Mutating a nanobody against a bacterial cupin domain protein

The target was a bacterial cupin type-2 domain-containing protein, possibly a single domain of it.

Target sequence: MQKSKVLKPNEINWEPHPQLANAKVAYLLSNRDEKVDVTCLLVHLPAGTQVEKHTHENSDDIVYVLKGKGKMWIDQVGDVPMVEGTFIRIPKGVLHQPRHIEEDLIAYDVFYPFLA

Starting nanobody: QVQLQESGGGLVQAGGSLRLSCAKSGRTSGIKAMGWFRQAPGKEREFVAAIGLGLGWANYADSVKGRFTILRDKGMNTAYLQMNSLEPEDTAVYYCAASSRGTIRTPGGNFWGQGTQVTVSS

The predicted pose of the binder on its target:
Amino acid sequence: MQKSKVLKPNEINWEPHPQLANAKVAYLLSNRDEKVDVTCLLVHLPAGTQVEKHTHENSDDIVYVLKGKGKMWIDQVGDVPMVEGTFIRIPKGVLHQPRHIEEDLIAYDVFYPFLA
Amino acid sequence: QVQLQESGGGLVQAGGSLRLSCAKSGRTSGIKAMGWFRQAPGKEREFVAAIGLGLGWANYADSVKGRFTILRDKGMNTAYLQMNSLEPEDTAVYYCAASSRGTIRTPGGNFWGQGTQVTVSS
Repeated sequence: MQKSKVLKPNEINWEPHPQLANAKVAYLLSNRDEKVDVTCLLVHLPAGTQVEKHTHENSDDIVYVLKGKGKMWIDQVGDVPMVEGTFIRIPKGVLHQPRHIEEDLIAYDVFYPFLA
Repeated sequence: QVQLQESGGGLVQAGGSLRLSCAKSGRTSGIKAMGWFRQAPGKEREFVAAIGLGLGWANYADSVKGRFTILRDKGMNTAYLQMNSLEPEDTAVYYCAASSRGTIRTPGGNFWGQGTQVTVSS
């Protein structure tokens, strides 16, 4: 139910990304598993991954880049760099696209309200 | 096989709104995306909108952006198409689509519903 959760780095469970064939996600905290109002995950986009432009209609998409190199295109903003330490908040309904993934990208990704 | 049941179609005046629903049932495991296409008389079936069932990625045809919103329920068994500011050009049979791929953009490789008529009068 409402339990504290601690995951050591070697306990993180990577699984296939639900929408991208070669990408992976690790659910750290979710409505799916813990019934909480947020989705917190790690995403791994291999270099060269192609992602279509998309929106999330009911959730903010909050991204913090942990490793790698690429760009995030955001409607009304344009391309912004994704490098270690980059923080991005994309409001619900705003069109965006990760692209130009030059090095394997690992990011911490938070959706509020939850998606999964 | 997965079965798709559309509802919510009908007749509406220009400027009005409708909300379409599509419920999936039967063999639904492995379905990763749902969406909507439409077909007007004498035209090819065209993409309208799609949503990923995992992380909720939504995509739209240019002709409906800003007017239509695709949503899903928490159980991931139903997709909705909220259609606002309807125009006579939106008149068509609307078909629900489902796919084992994470995206839907073309007619090929989808499972289909029977269609629901939307008619927009001037």

The target site consisted mostly of loops: H17 to L20, V51 to N58, L95, and F114 to A116, joined by Y27 and L41 from strands. Numbering is sequential along each chain and follows no antibody scheme. All structures and outcomes here were computed by a model, and none was measured in the lab.

The starting nanobody met the site mainly through CDR2, supported by nearby framework residues and by R105 in CDR3. Every mutation was in the nanobody, and each step was made on and compared with the baseline, the best design up to that point.

Step 1 combined A58I in CDR2 with G102D in CDR3. A58 had shared a backbone-to-backbone hydrogen bond with target T55, and G102 had grazed target P18 and Q19. The variant ranked far lower, and the model could not place it reliably. Either larger side chain may have crowded the interface.

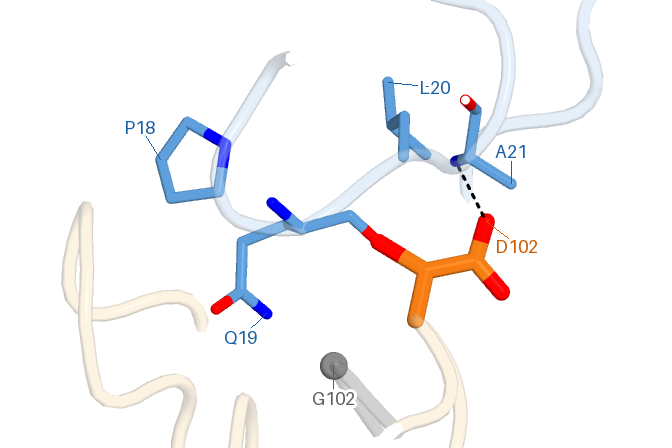
G102D near target P18, Q19, L20 and A21, with the old side chain in gray, the new one in orange and target residues in blue. Here and below, any dashes link polar atoms that lie close in one sampled model; only those that persist from model to model count as bonds in the text.

Step 2 made W57N in CDR2 and R105N in CDR3. W57 had rested against target H17, Q19, L20, V51, H54 and H56, while R105 had formed a salt bridge with target E52. Predicted binding was sharply reduced, and no dependable complex emerged. Asparagine offers neither a broad ring nor a positive charge, so both losses plausibly mattered.

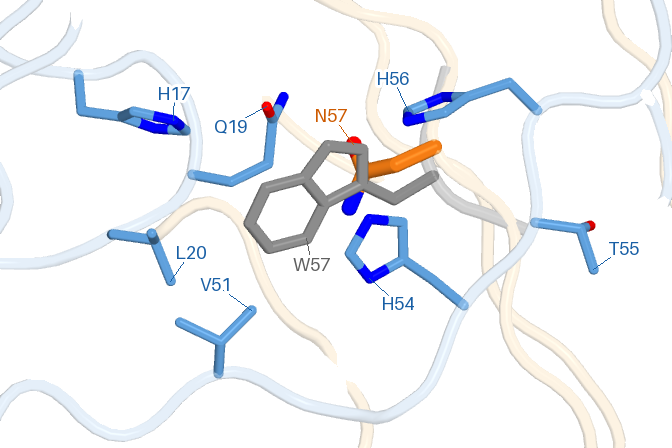
W57N among target H17, Q19, L20, V51, H54 and H56.

Step 3 introduced A58P and N59G in CDR2, where the old residues had hydrogen-bonded to the backbone of target T55 and K53, respectively. By the model, this design was much less likely to bind, and its position was uncertain. Proline lacks a backbone NH and glycine lacks a side chain, which could have undone both bonds.

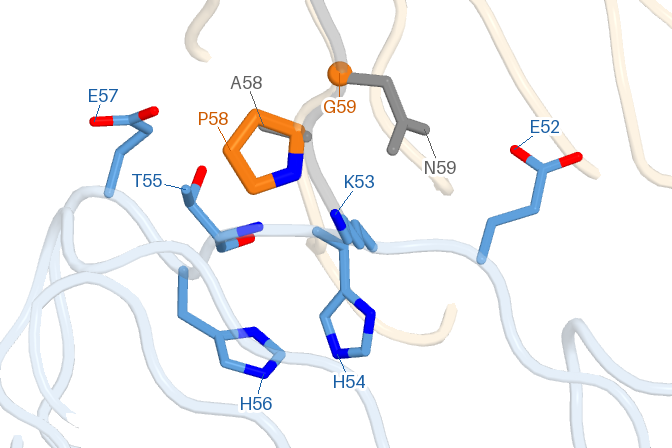
A58P and N59G laid onto the baseline pose beside target E52 to E57.

Step 4 paired A33T in CDR1 with N59H. A33 had made no consistent contact, and N59 had bonded to the backbone of target K53. The pair was predicted to strengthen binding and became the baseline. H59 kept that bond, added one to target E52 and lay against target E52 and H54, whereas T33 only brushed target Q19. The histidine seemed the likelier contributor, though it was not tested alone.

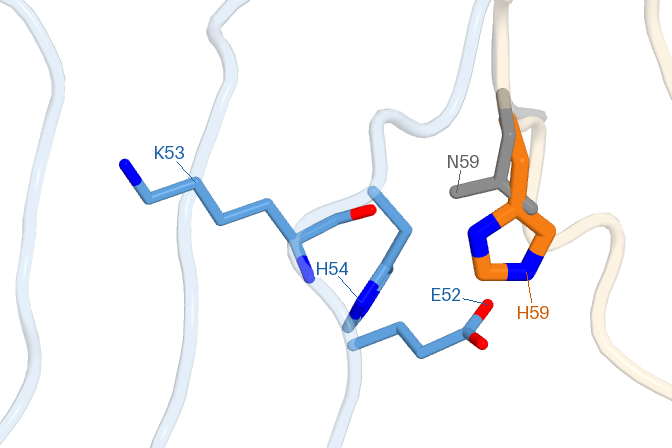
N59H beside target E52, K53 and H54.

Step 5 made T33A, H59N and G102S. T33 had skimmed target Q19, H59 had engaged target E52 to H54, and G102 in this baseline had a backbone hydrogen bond to target Q19. The design ranked far lower, with no reliable placement. It differed from the starting nanobody, which had a defined interface, only by G102S, suggesting that position 102 needed glycine's small size or flexibility.

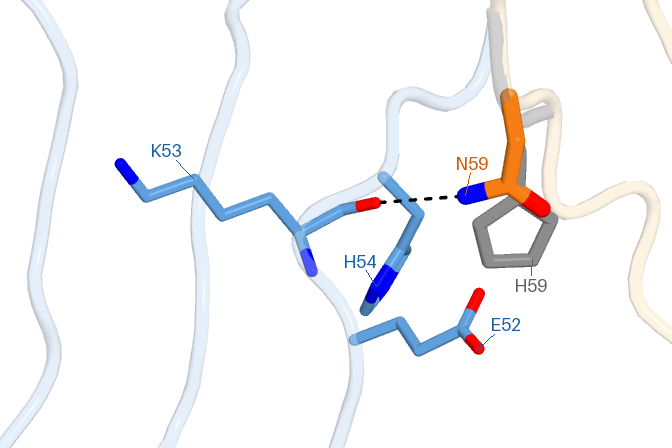
H59N beside target E52, K53 and H54.

Step 6 brought L55E and A58S into CDR2. L55 had leaned on target P18 and made a backbone hydrogen bond to target H56, and A58 had paired with target T55. Much weaker binding was predicted, without a convincing complex. One likely cost was putting a carboxylate where leucine had made nonpolar contact.

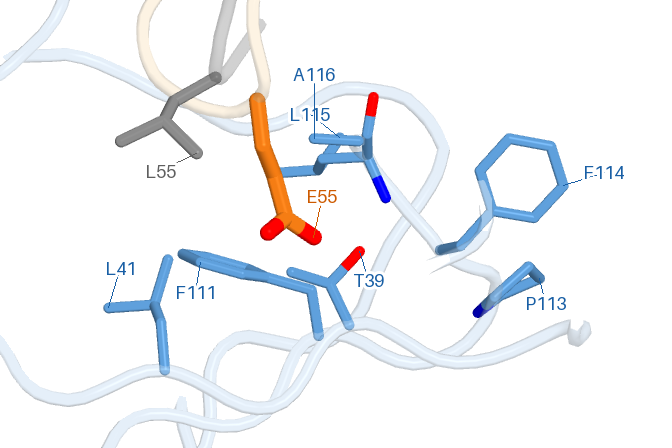
L55E laid onto the baseline pose near target L41, F114, L115 and A116.

Step 7 tried K32T in CDR1 with A58G. K32 had lightly touched target P18 and Q19, and A58 had held its backbone bond to target T55. Predicted binding fell steeply, and the model settled on no clear arrangement. Glycine may have loosened the paired backbone, although the loss of lysine could also have contributed.

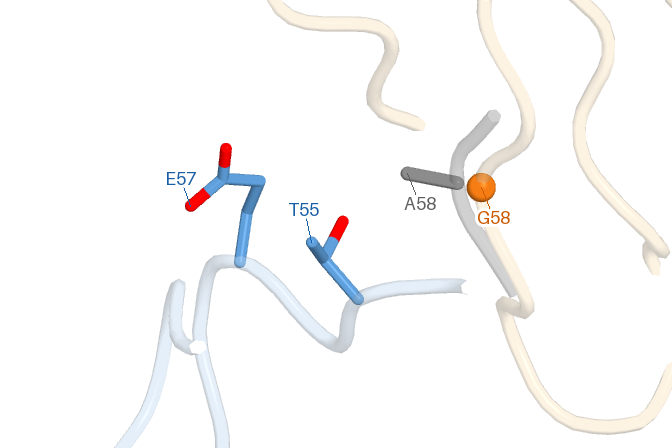
A58G beside target T55 and E57.

Step 8 combined K32L, L55Q and G102S. K32 had grazed target P18 and Q19, L55 had contacted target P18 and H56, and G102 had bonded to target Q19. The variant was much less likely to bind, by the model, and could not be docked with confidence. G102S was already suspect, so little could be inferred about the other two mutations.

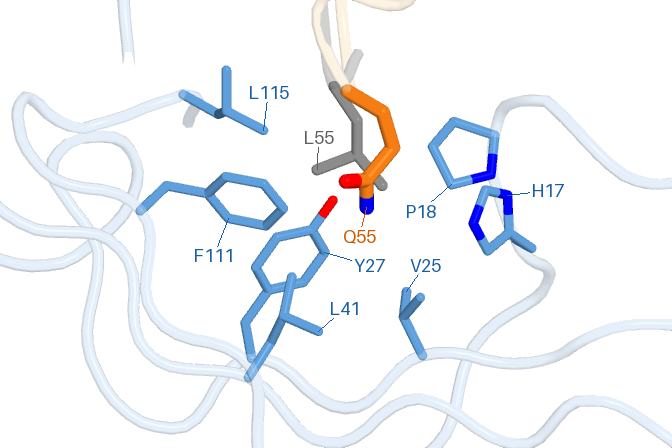
L55Q near target H17, P18, Y27, L41 and L115.

Step 9 replaced two CDR2 glycines through G54T and G56N. G54 had made faint contact with target P18, Q19, L115 and A116, and G56 with target T55 and H56. The design ranked lower and was dropped. T54 sat against target P18, and N56 and L55 against target L115, but H59 lost its packing with target E52. The polar side chains may have been poor partners for these nonpolar residues, or may have shifted the loop.

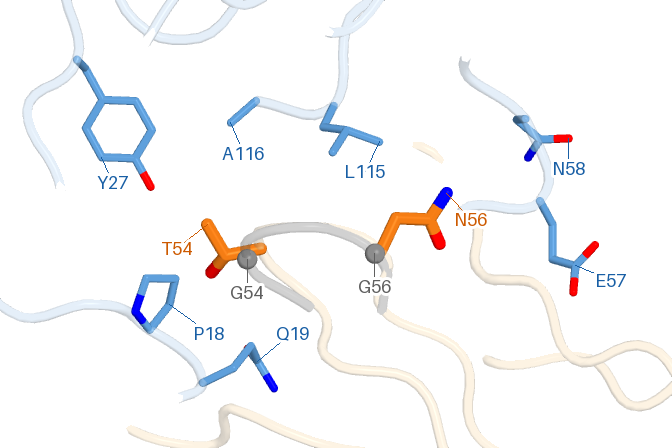
G54T and G56N near target P18, Q19, L115 and A116.

Step 10 made L53S and H59D in CDR2. L53 had just reached target Q19, while H59 had bonded to target E52 and K53 and lain against target H54. The pair was predicted to weaken binding greatly, leaving no trustworthy pose. Repulsion between aspartate and target E52 was a plausible cause, though L53 may also have supported the loop.

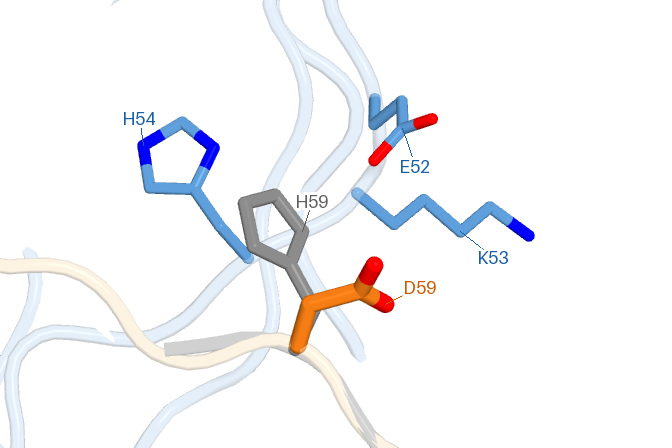
H59D laid onto the baseline pose beside target E52, K53 and H54.

Step 11 paired A58S with H59T. A58 had bonded to the backbone of target T55, and H59 had engaged target E52, K53 and H54. Predicted binding improved, and this design became the baseline. S58 kept the backbone bond, and T59 still packed against target E52 and H54 but lost both of histidine's hydrogen bonds. Elsewhere, nanobody K32 and L55 gained backbone hydrogen bonds to target Q19, and L55 reached target H17. The loops may have seated better, but neither mutation could be credited alone. With serine tolerated here, L55E looked the likelier problem in step 6.

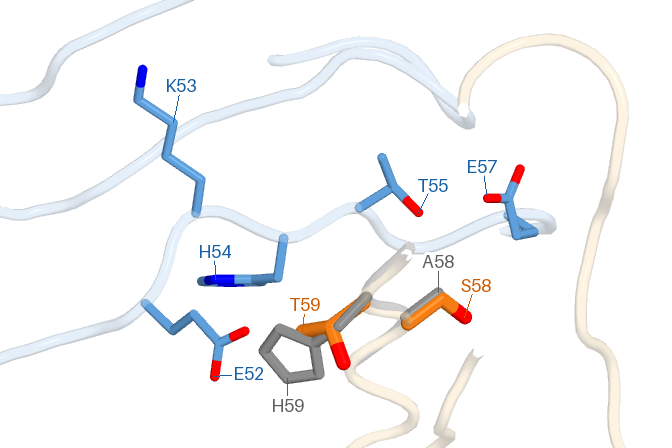
H59T and A58S beside target E52, K53, H54, T55 and E57.

Step 12 introduced G54L and G56A in CDR2 and S100Y in CDR3. G54 had skimmed target P18, Q19, L115 and A116, G56 had skimmed target T55, H56 and L115, and S100 had no lasting contact. The variant was predicted to bind more tightly and was carried forward as the baseline. L54 nestled against target P18 and A116, and A56 made a backbone hydrogen bond to target H56, while the contacts K32 and L55 had gained in step 11 disappeared. Set beside step 9, this suggested that nonpolar side chains suited positions 54 and 56 better than polar ones. Y100 made no steady contact, so any part it played was unexplained.

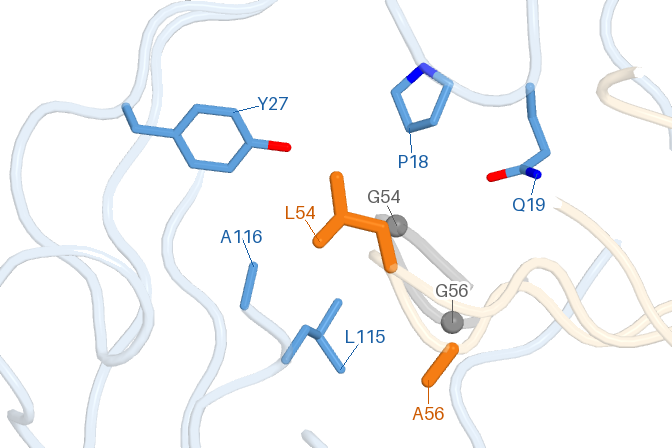
G54L and G56A near target P18, Q19, Y27, L115 and A116.

Step 13 combined T33N, W57K and S58Y. T33 had brushed target Q19, W57 had spanned target H17, Q19, L20, V51 and H54, and S58 had paired with target T55. The design ranked far lower and yielded no credible complex. Lysine probably could not replace the ring's packing, and tyrosine may have been too bulky.

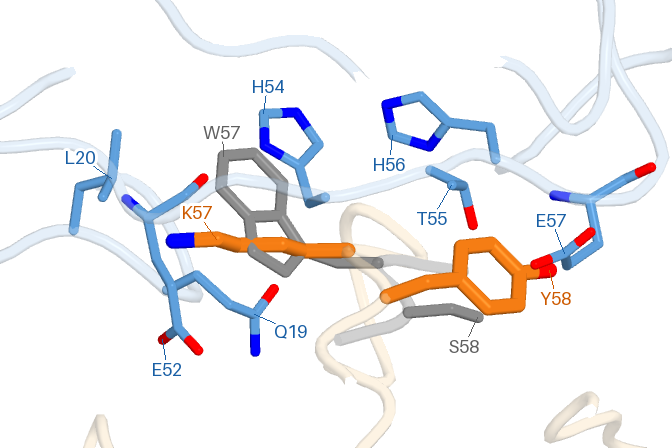
W57K and S58Y laid onto the baseline pose near target Q19, L20, H54 and T55.

Step 14 made T59E and G102N. T59 had lain against target E52 and H54, and G102 had grazed target P18 and Q19. Predicted binding was greatly reduced, with the placement unresolved. The pair repeated two suspected liabilities: an acid facing target E52 and a side chain at position 102.

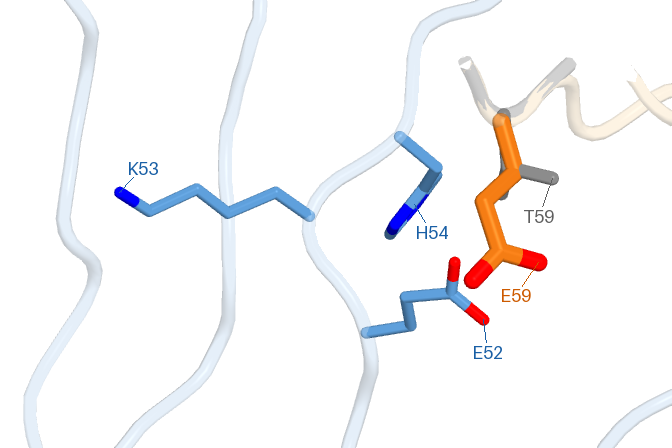
T59E laid onto the baseline pose beside target E52, K53 and H54.

Step 15 tried W57L and R105D. W57 had bridged the target loops bearing H17 and H54, and R105 had paired with target E52. The model judged binding far less likely and found no dependable pose. Leucine may have been too small for the space, and the reversed charge would be expected to repel target E52.

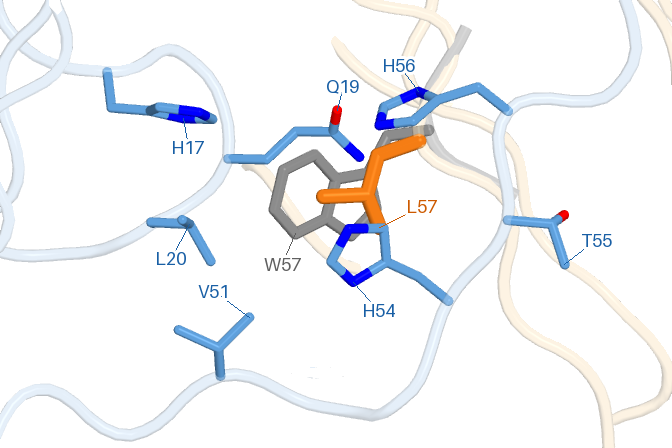
W57L among target H17, Q19, L20, V51 and H54.

Step 16 combined T33V with G52L and S58V in CDR2. T33 and G52 had each lightly touched target Q19, and S58 had bonded to target T55. The variant was predicted to bind much more weakly, with no clear docking. Leucine may have crowded the loop, or branched valine may have disturbed the backbone pairing.

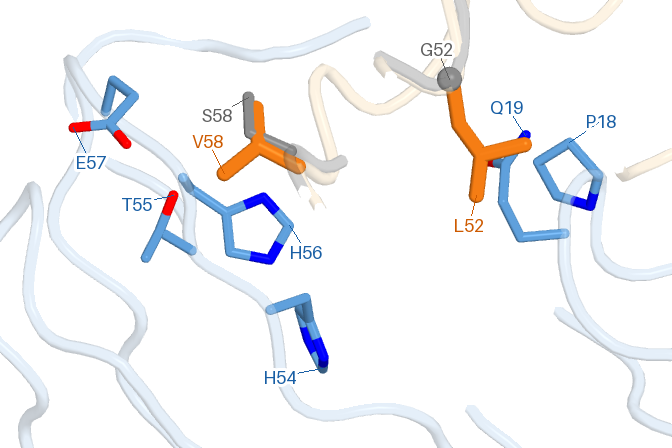
S58V and G52L laid onto the baseline pose near target P18, Q19 and H54 to E57.

The best design was the one from step 12, carrying A33T, G54L, G56A, A58S, N59T and S100Y relative to the start. It ranked far higher than the starting nanobody, and its interface was predicted with confidence.

Final nanobody: QVQLQESGGGLVQAGGSLRLSCAKSGRTSGIKTMGWFRQAPGKEREFVAAIGLLLAWSTYADSVKGRFTILRDKGMNTAYLQMNSLEPEDTAVYYCAASYRGTIRTPGGNFWGQGTQVTVSS

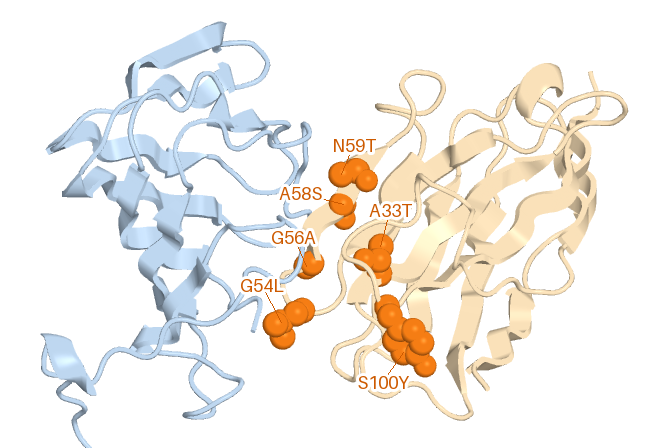
The final complex, with the target in pale blue, the nanobody in pale orange and side chains that differ from the start as orange spheres.

Against this target, the predictions favored an interface carried by CDR2: leucines at 54 and 55 against target P18, L115 and A116, alanine at 56, and tryptophan at 57 bridging two target loops. They favored alanine or serine at 58, pairing with the backbone of target T55, and threonine or histidine at 59 against target E52 and H54. Around this core, the best design kept glycine at 102, the R105 salt bridge to target E52, and framework contacts from Y60, T69 and L71 to target E57, K65 to target L95, and R72 to target L115.

The predictions disfavored designs that replaced W57, R105 or G102, put an acid at 59, placed polar side chains at 54 to 56, or gave 58 glycine, proline or a branched or bulky residue. Because the mutations came in groups, these preferences remained inferences about the individual positions.